The binder covered a broad surface of its target, a NUMOD4 domain-containing protein from Bacteroidota, running from an arginine-bearing loop across several helices and an extended loop to a leucine-rich patch. All structures and binding outcomes described here were computed, not measured.

Target sequence: MVRFFATEKFKEITIEDPLQLRYAVSNYGRLISFLNKMEEGRLIKGSTQDGYRLFRYKTRVDGKIKNKHLFMAKLVAAYFLEKKSDDQVYVLHLDRNRANDFVENLRWATKEEMLEHQRTSPFVKAAREKVLEEKKFKNGHKLTLTQVKFIKKELLDPNRKTRLKILAKKFGISEMQLHRIKTGENWAHVQV

Starting minibinder (64 residues): GEYYEVNGNRVYSAEDDLVEVYAFSFKDDGKTHYYLLIIDYAGDEEDAYLYEISEKTFEKFFEQ

Structure prediction before any mutation:
């Protein structure tokens, strides 16, 4: 049995894909699955992608299984917040915590409002201030999604200590490969 | 921001709901390089940019 917070309300999610269970989302950003009654349901922890909370499910299309996901922030906003206009298709986290999907922390936004929210990020401003006096600061090299995933998982994950150096040797990851990204050899590959 | 190490390389990280910022070192064959990675989730596509920065600029991320 799921314990509800005092002001927590659940709304059943309408999913057009055929599913064996019913699902509901709360104004606290919690997700439950149930058969007949929500109070007999189970709390679903969900999953994360880059710190964003997700609801993942599977569906069948032409006999093939397809993996689907929905962002929890968009689910909470869709069921508990009204849009002011149809072009409000993005959801912002007002405290800038991507894992905080409490309804009072969420807002529907237009693309322009989302871009303004990003531009005013304290972390982007702080980084820009630190590099402002770099005498030869040059434009960055745009990375592919594959390159970003590699760097984050192999070079920036605190749980990849000794294994990181071993992997770099095995796959030829070295100063030369990072420099090739900088010099545009991998950049030319990205343009294909 | 958070400070940690990966295989002896120093890392600064910071993130909010739309942006991730990493300043990190990379040691290869006795030489150390310094990078800034900015990942932007705000557009229709996820954009990431990698910059090589000086040691002086890198150290500013660790001066609180």
């Amino acid at each position: 049995m799921v314990r509800f917070f005092a002001t927590e309300k659940f709304k059943e999610i309408t999913i057009e894909d055929p599913l064996q269970l019913r699902y509901a989302v709360s104004n606290y950003g919690r997700l439950i699955s149930f058969l007949n009654k929500m109070e007999e349901g189970r709390l679903i922890k969900g999953s994360t992608q880059d710190g964003y909370r997700l609801f993942r499910y599977k569906t069948r299309v032409d006999g093939k299984i397809k993996n689907k996901h929905l962002f929890m922030a968009k689910l909470v906003a869709a069921y508990f917040l009204e849009k002011k206009s149809d072009d409000q298709v993005y959801v912002l986290h007002l405290d800038r915590n991507r894992a905080n999907d409490f309804v009072e922390n969420l807002r529907w936004a237009t693309k322009e409002e989302m871009l303004e929210h990003q531009r005013t990020s304290p972390f982007v401003k702080a980084a820009r201030e630190k590099v402002l006096e770099e005498k030869k600061f040059k434009n960055g090299h745009k990375l592919t999604l594959t390159q970003v995933k590699f760097i984050k998982k192999e070079l920036l994950d605190p749980n990849r200590k000794t294994r990181l150096k071993i992997l770099a040797k095995k796959f030829g990851i070295s100063e030369m490969q990072l420099h090739r990204i900088k010099t545009g050899e991998n950049w030319a590959h990205v343009q294909v | 921001g958070e400070y940690y190490e990966v295989n002896g390389n120093r890392v600064y990280s910071a993130e909010d709901d739309l942006v991730e910022v990493y300043a990190f070192s990379f040691k290869d064959d006795g030489k150390t390089h310094y990078y800034l990675l900015i990942i932007d989730y705000a557009g229709d596509e996820e954009d990431a940019y990698l910059y090589e920065i000086s040691e002086k600029t890198f150290e500013k991320f660790f001066e609180q």

In the starting model, the binder's Asp16 and Asp17 lay against target Arg96 and Arg98. The binder's fifth strand paired with the backbone of target His141 and Leu143, its helix met target Ala127, Lys130 and Glu134, and its first three strands covered target Leu156. Each mutant was made from, and compared with, the best design so far, called the incumbent.

## Mutant 1: F61I

Where F61I was made, the binder's predicted affinity fell sharply. Phe61, in the binder's helix, had rested against target Ala127 and Lys130, and the mutant could not be placed reliably. The smaller, branched isoleucine probably could not replace the ring's broad surface. The starting design remained the incumbent.

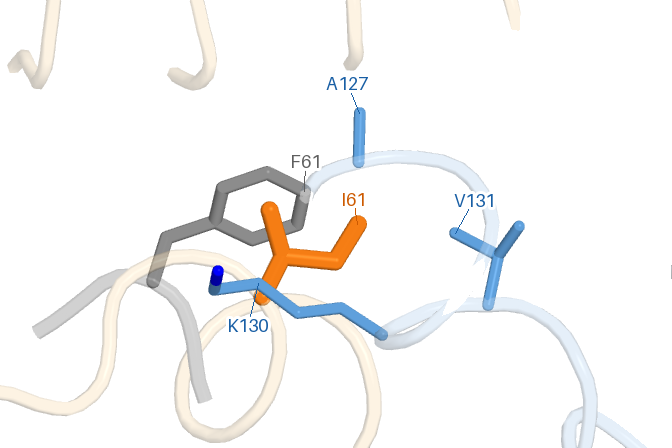
F61I overlaid on the earlier pose, with the old side chain gray, the new one orange, and target Ala127, Lys130 and Val131 blue. Throughout, dashed lines are the polar contacts of just the one model drawn; the discussion ignores those that don't recur across predictions.

## Mutant 2: D44E+L50P

D44E+L50P was predicted to favor complex formation and became the incumbent. Binder loop position 44 made no consistent contact before or after. In the fifth strand, Pro50 still lay against target Leu143 but lost the backbone hydrogen bond that Leu50 had made with target His141. Binder Glu15, Leu18 and Asp47 gained contacts with target Arg98, Gln118 and Lys142, respectively. Proline may have stiffened the strand in a useful shape, but neither edit could be credited alone.

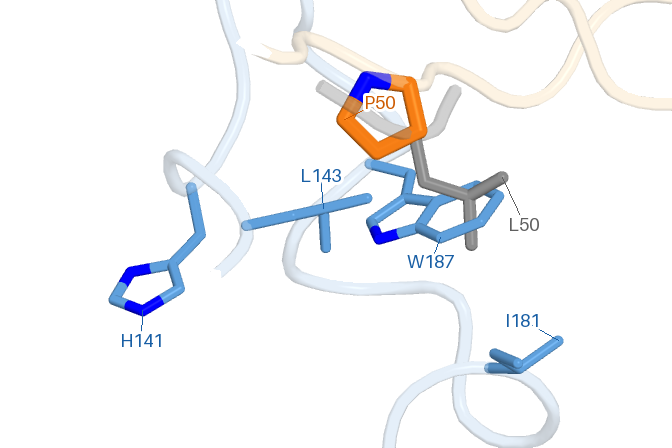
L50P beside target His141, Leu143, Ile181 and Trp187.

## Mutant 3: D16G

Modelled with the target, D16G appeared to be a far weaker binder and was discarded. In its binder loop, Asp16 had formed a salt bridge with target Arg96, hydrogen-bonded to target Ser121 and, through its backbone, Arg98, and touched target Phe123. No dependable pose emerged with glycine, which removed the carboxylate and probably loosened the loop.

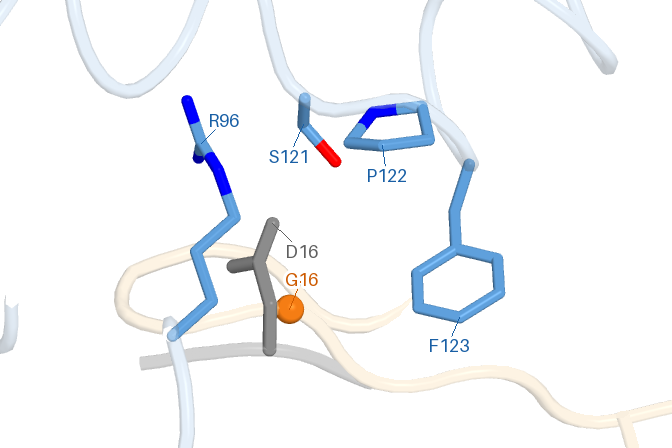
D16G overlaid on the earlier pose, near target Arg96, Ser121 and Phe123.

## Mutant 4: N7D

The N7D mutant was kept, as it was predicted to bind better. Binder loop residue Asn7 had only grazed target Glu154 and Arg160, whereas Asp7 formed a salt bridge with that arginine. Adding a complementary charge without adding bulk plausibly explained the gain. Elsewhere, binder Glu44 met target Phe71, and binder Leu18 lost its backbone hydrogen bond to target Gln118.

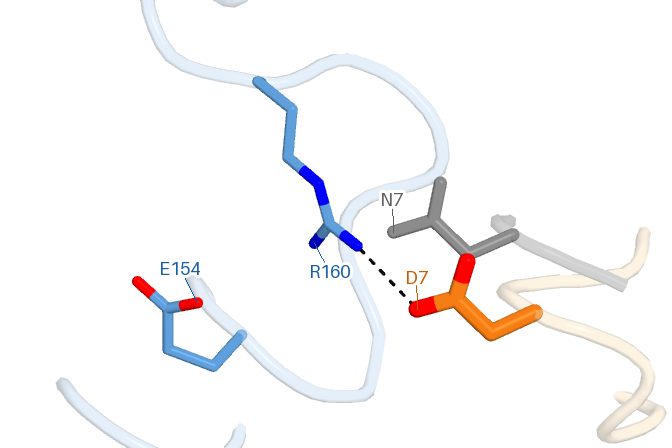
N7D beside target Glu154 and Arg160.

## Mutant 5: D16G

When D16G was made in the new incumbent, predicted affinity dropped steeply. The binder adopted a different pose, in which Gly16 retained none of the aspartate's contacts with target Arg96, Arg98, Ser121 and Phe123. The addition of binder Asp7 apparently had not made this anchor dispensable, and the edit was rejected.

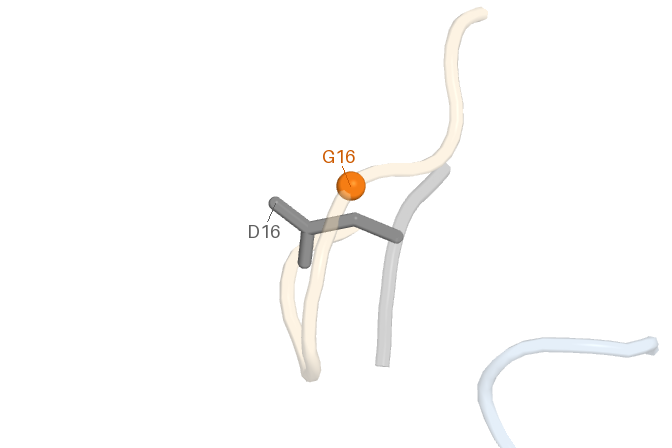
D16G, with the earlier binder overlaid on the new pose.

## Mutant 6: Y51Q

Y51Q was expected to disfavor complex formation and was set aside. Tyr51, in the binder's fifth strand, had leaned on target Phe137, while Gln51 found no stable partner. The pose shifted, and binder Glu44 left target Phe71. A flexible, polar amide was presumably a poor substitute for an aromatic ring beside phenylalanine.

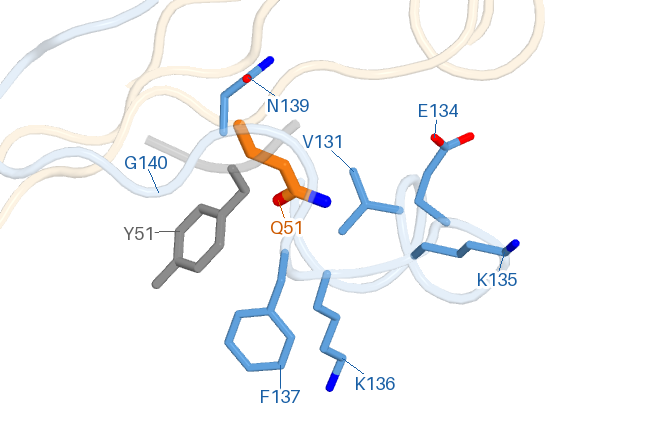
Y51Q near target Glu134, Phe137, Asn139 and Gly140.

## Mutant 7: E46M

In the modelled complex, E46M seemed a much weaker binder, so the incumbent stood. Glu46, in the binder's fifth strand, had sat near the like-charged target Asp50, and removing that repulsion might have been expected to help. Instead the mutant had no reliable placement, a result the contacts did not explain.

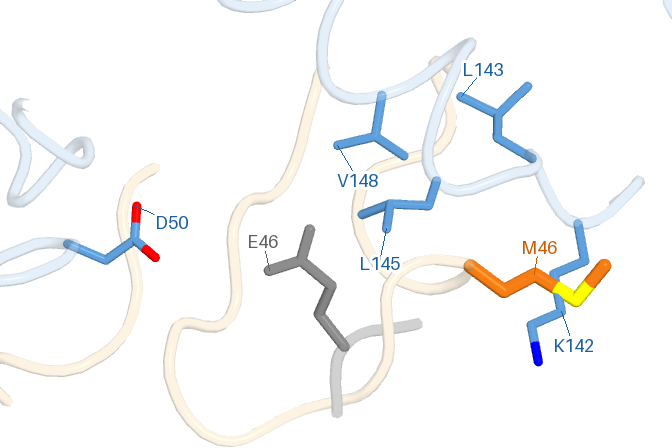
E46M overlaid on the earlier pose, near target Asp50, Lys142, Leu145 and Val148.

## Mutant 8: Y51S

The Y51S mutant was dropped, with poorer predicted binding. Binder Ser51 still touched target Phe137 and added a hydrogen bond to the backbone of target Lys138. However, binder Asp40, Glu44 and Lys60 lost contacts with target Gln118, Phe71 and Glu133, respectively. Together with Y51Q, this suggested that a smaller polar side chain could not replace the ring, even with a new hydrogen bond.

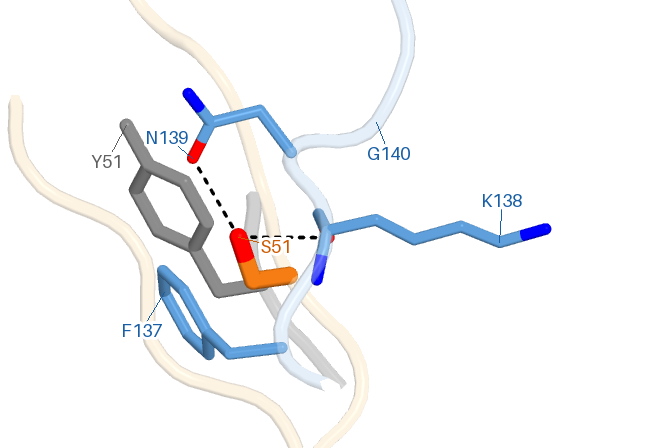
Y51S beside target Phe137, Lys138, Asn139 and Gly140.

## Mutant 9: D28T

With D28T, computed affinity declined, and the edit was not retained. Asp28, in the binder's third strand, had no persistent target contact in the incumbent. Thr28 settled against target Glu175, while binder Asp40 lost touch with target Gln118. This exchange offered no clear reason for the decline.

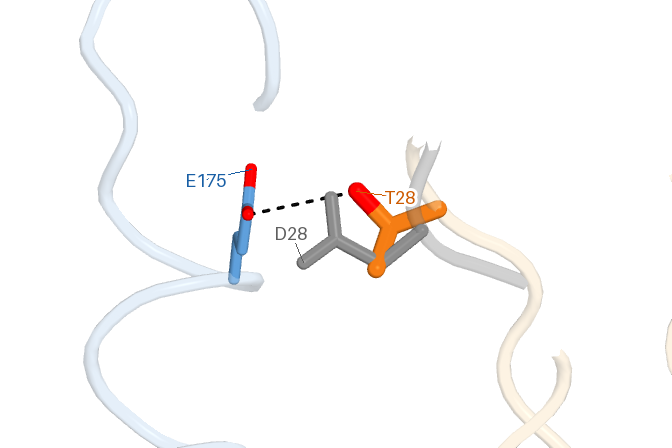
D28T near target Glu175, with the earlier binder overlaid on the new pose.

## Mutant 10: D47Y

D47Y was predicted to strongly disfavor complex formation and was rejected. Asp47, in the binder's fifth strand, had formed a salt bridge with target Lys142, which the tyrosine only brushed. The pose shifted, target Leu143 lost both its backbone hydrogen bond to binder Ala48 and its packing with binder Pro50, and binder Glu44 left target Phe71. The charge pair may have helped align the strand, although the ring's bulk could also have displaced it.

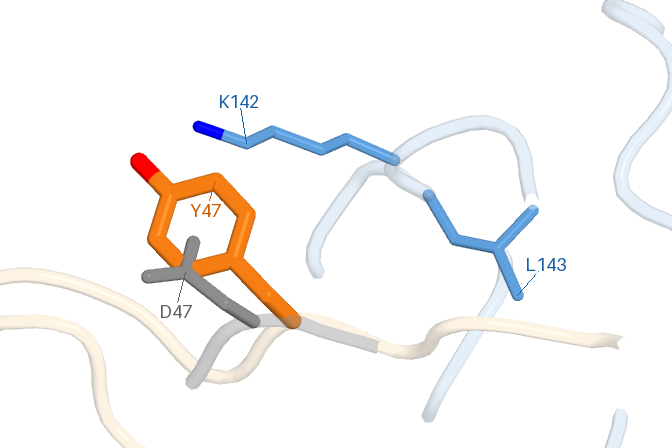
D47Y beside target Lys142 and Leu143.

## Mutant 11: D16P+F26N

As modelled, D16P+F26N looked a far weaker binder and was discarded. It yielded no trustworthy pose. Proline removed the binder carboxylate that had engaged target Arg96 and Ser121, whereas Phe26, in the binder's third strand, had only skimmed target Leu155. The D16G results made position 16 the likelier cause, but the two edits were not separated.

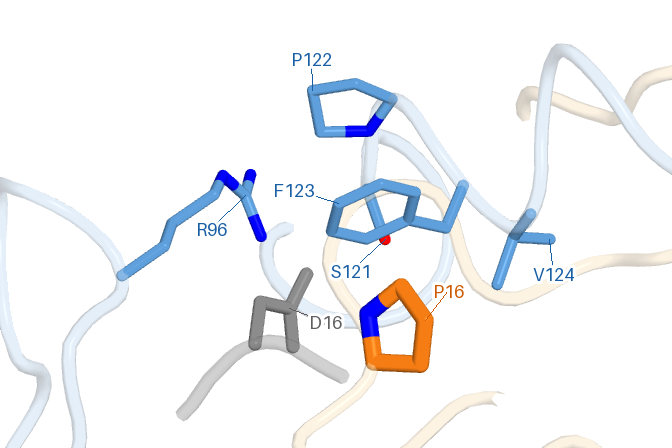
D16P overlaid on the earlier pose, near target Arg96, Ser121 and Phe123.

## Mutant 12: E20T

The E20T mutant was carried forward, with better predicted binding. Glu20, in the binder's third strand, had formed salt bridges with target Arg98 and Lys152. The shorter, neutral Thr20 hydrogen-bonded to the arginine, and binder Glu46 took over the salt bridge to the lysine. Threonine suits strands and may also have eased the crowding of negative charge near target Asp50, while both basic residues kept a partner.

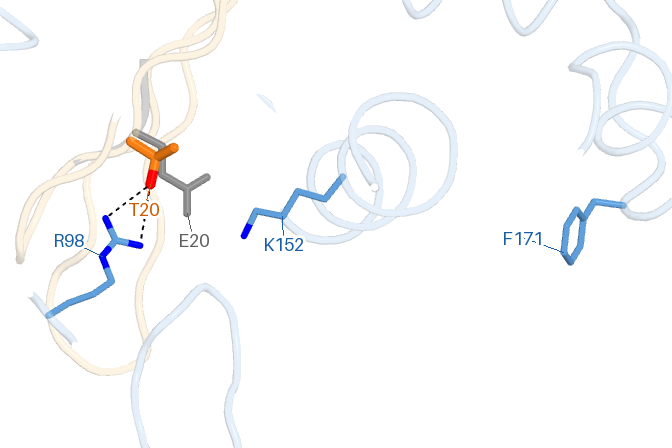
E20T beside target Arg98, Lys152 and Phe171.

## Mutant 13: D40E+F61Q

Where D40E+F61Q was introduced, predicted affinity plunged, and the incumbent was retained. Asp40, in the binder's fourth strand, had touched target Gln118, and binder Phe61 had covered target Ala127 and Lys130. The mutant could not be positioned with confidence. As with F61I, losing the ring was a plausible cause, though the longer acid at position 40 may have contributed.

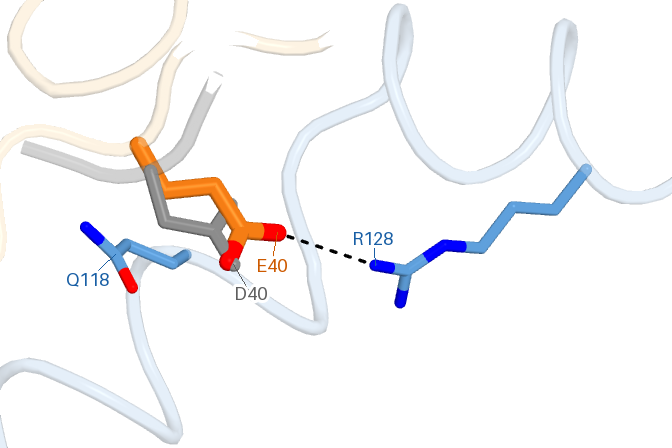
D40E near target Gln118 and Arg128.

## Mutant 14: H33Y

H33Y was predicted to leave complex formation essentially unaffected and was not adopted. His33, in the binder's fourth strand, had made no lasting contact, while Tyr33 reached target Lys182. Contact with a flexible lysine outside the main site apparently added little.

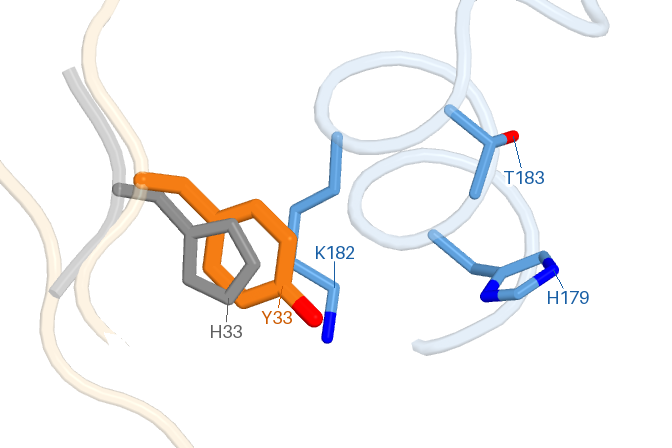
H33Y near target His179, Lys182 and Thr183.

## Mutant 15: G43Y

Modelled on the target, G43Y was seemingly a weaker binder and was set aside. Binder loop residue Gly43 had lightly touched target Phe71 and Tyr90, and the new ring merely grazed the latter. Small contacts were rearranged elsewhere: binder Phe24 and Ile53 gained target Leu155 and Glu134, binder Tyr51 traded target Asn139 for Ala188, and binder Ala48 lost target Val148. The loop may have depended on glycine's flexibility.

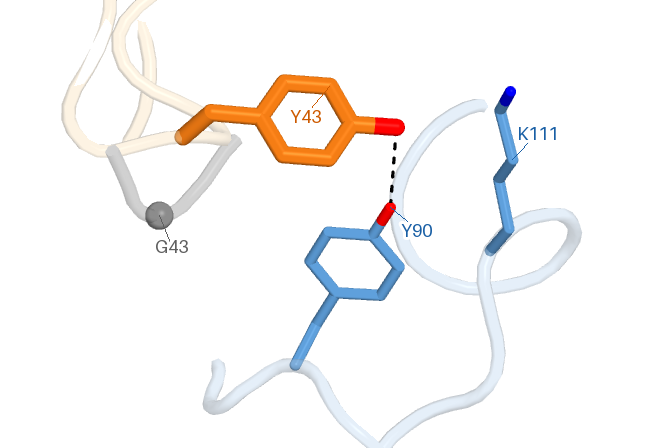
G43Y near target Tyr90 and Lys111.

## Mutant 16: F24L+L36K

The F24L+L36K mutant was dropped, as it was predicted to bind far worse. Phe24, in the binder's third strand, had covered target Leu156, and Leu36, in its fourth, had marginal contact with target Ala127 and Val131. No credible pose was obtained. Either reduced hydrophobic cover or a charge in nonpolar surroundings could have been responsible.

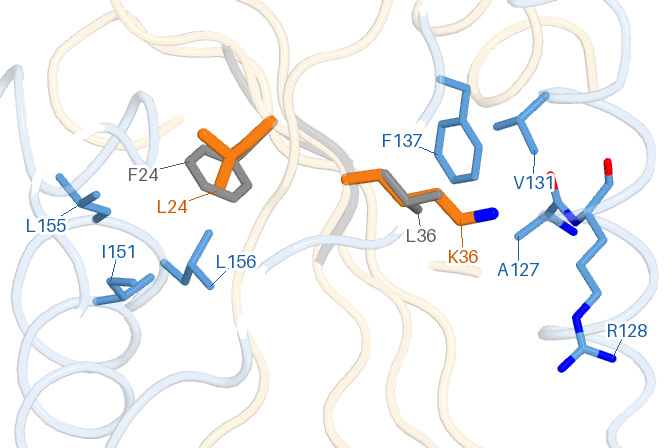
F24L+L36K overlaid on the earlier pose, near target Ala127, Val131, Leu155 and Leu156.

## The best design

The best design was mutant 12, which carried N7D+E20T+D44E+L50P and was predicted to bind far better than the starting design, with a confidently modelled interface.

Final sequence: GEYYEVDGNRVYSAEDDLVTVYAFSFKDDGKTHYYLLIIDYAGEEEDAYPYEISEKTFEKFFEQ

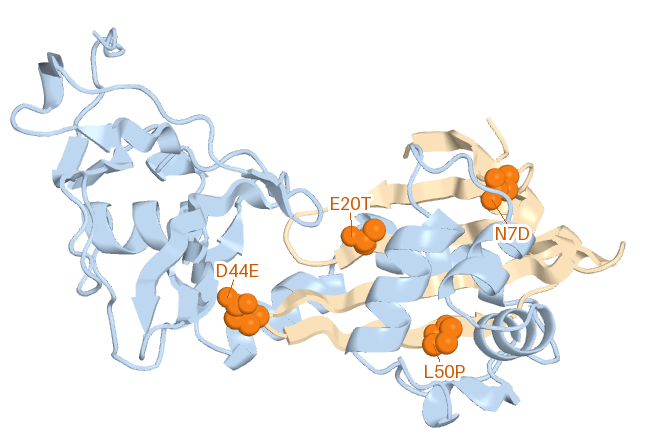
The final complex, with the target pale blue, the binder pale orange, and side chains that differ from the start as orange spheres.

## What the target wanted

The predictions favored acids facing the target's basic residues: binder Asp16 at target Arg96, binder Asp47 at target Lys142, and binder Asp7 at target Arg160. They also favored keeping binder Glu46, which ultimately paired with target Lys152. Binder position 20 was the exception, where a short, neutral hydrogen-bonding side chain served better beside target Arg98.

Aromatic rings were preferred at binder position 51, against target Phe137, and position 61, against target Ala127 and Lys130. Hydrophobic binder residues covered target Leu156 in both the starting and final designs, and binder Glu44 and Pro50 were supported only as a pair. The predictions argued against removing the acids at binder positions 16, 46 and 47, replacing either ring with a smaller side chain, adding bulk at binder Gly43, and making D28T or F24L+L36K. A new contact alone was no guarantee of better predicted binding.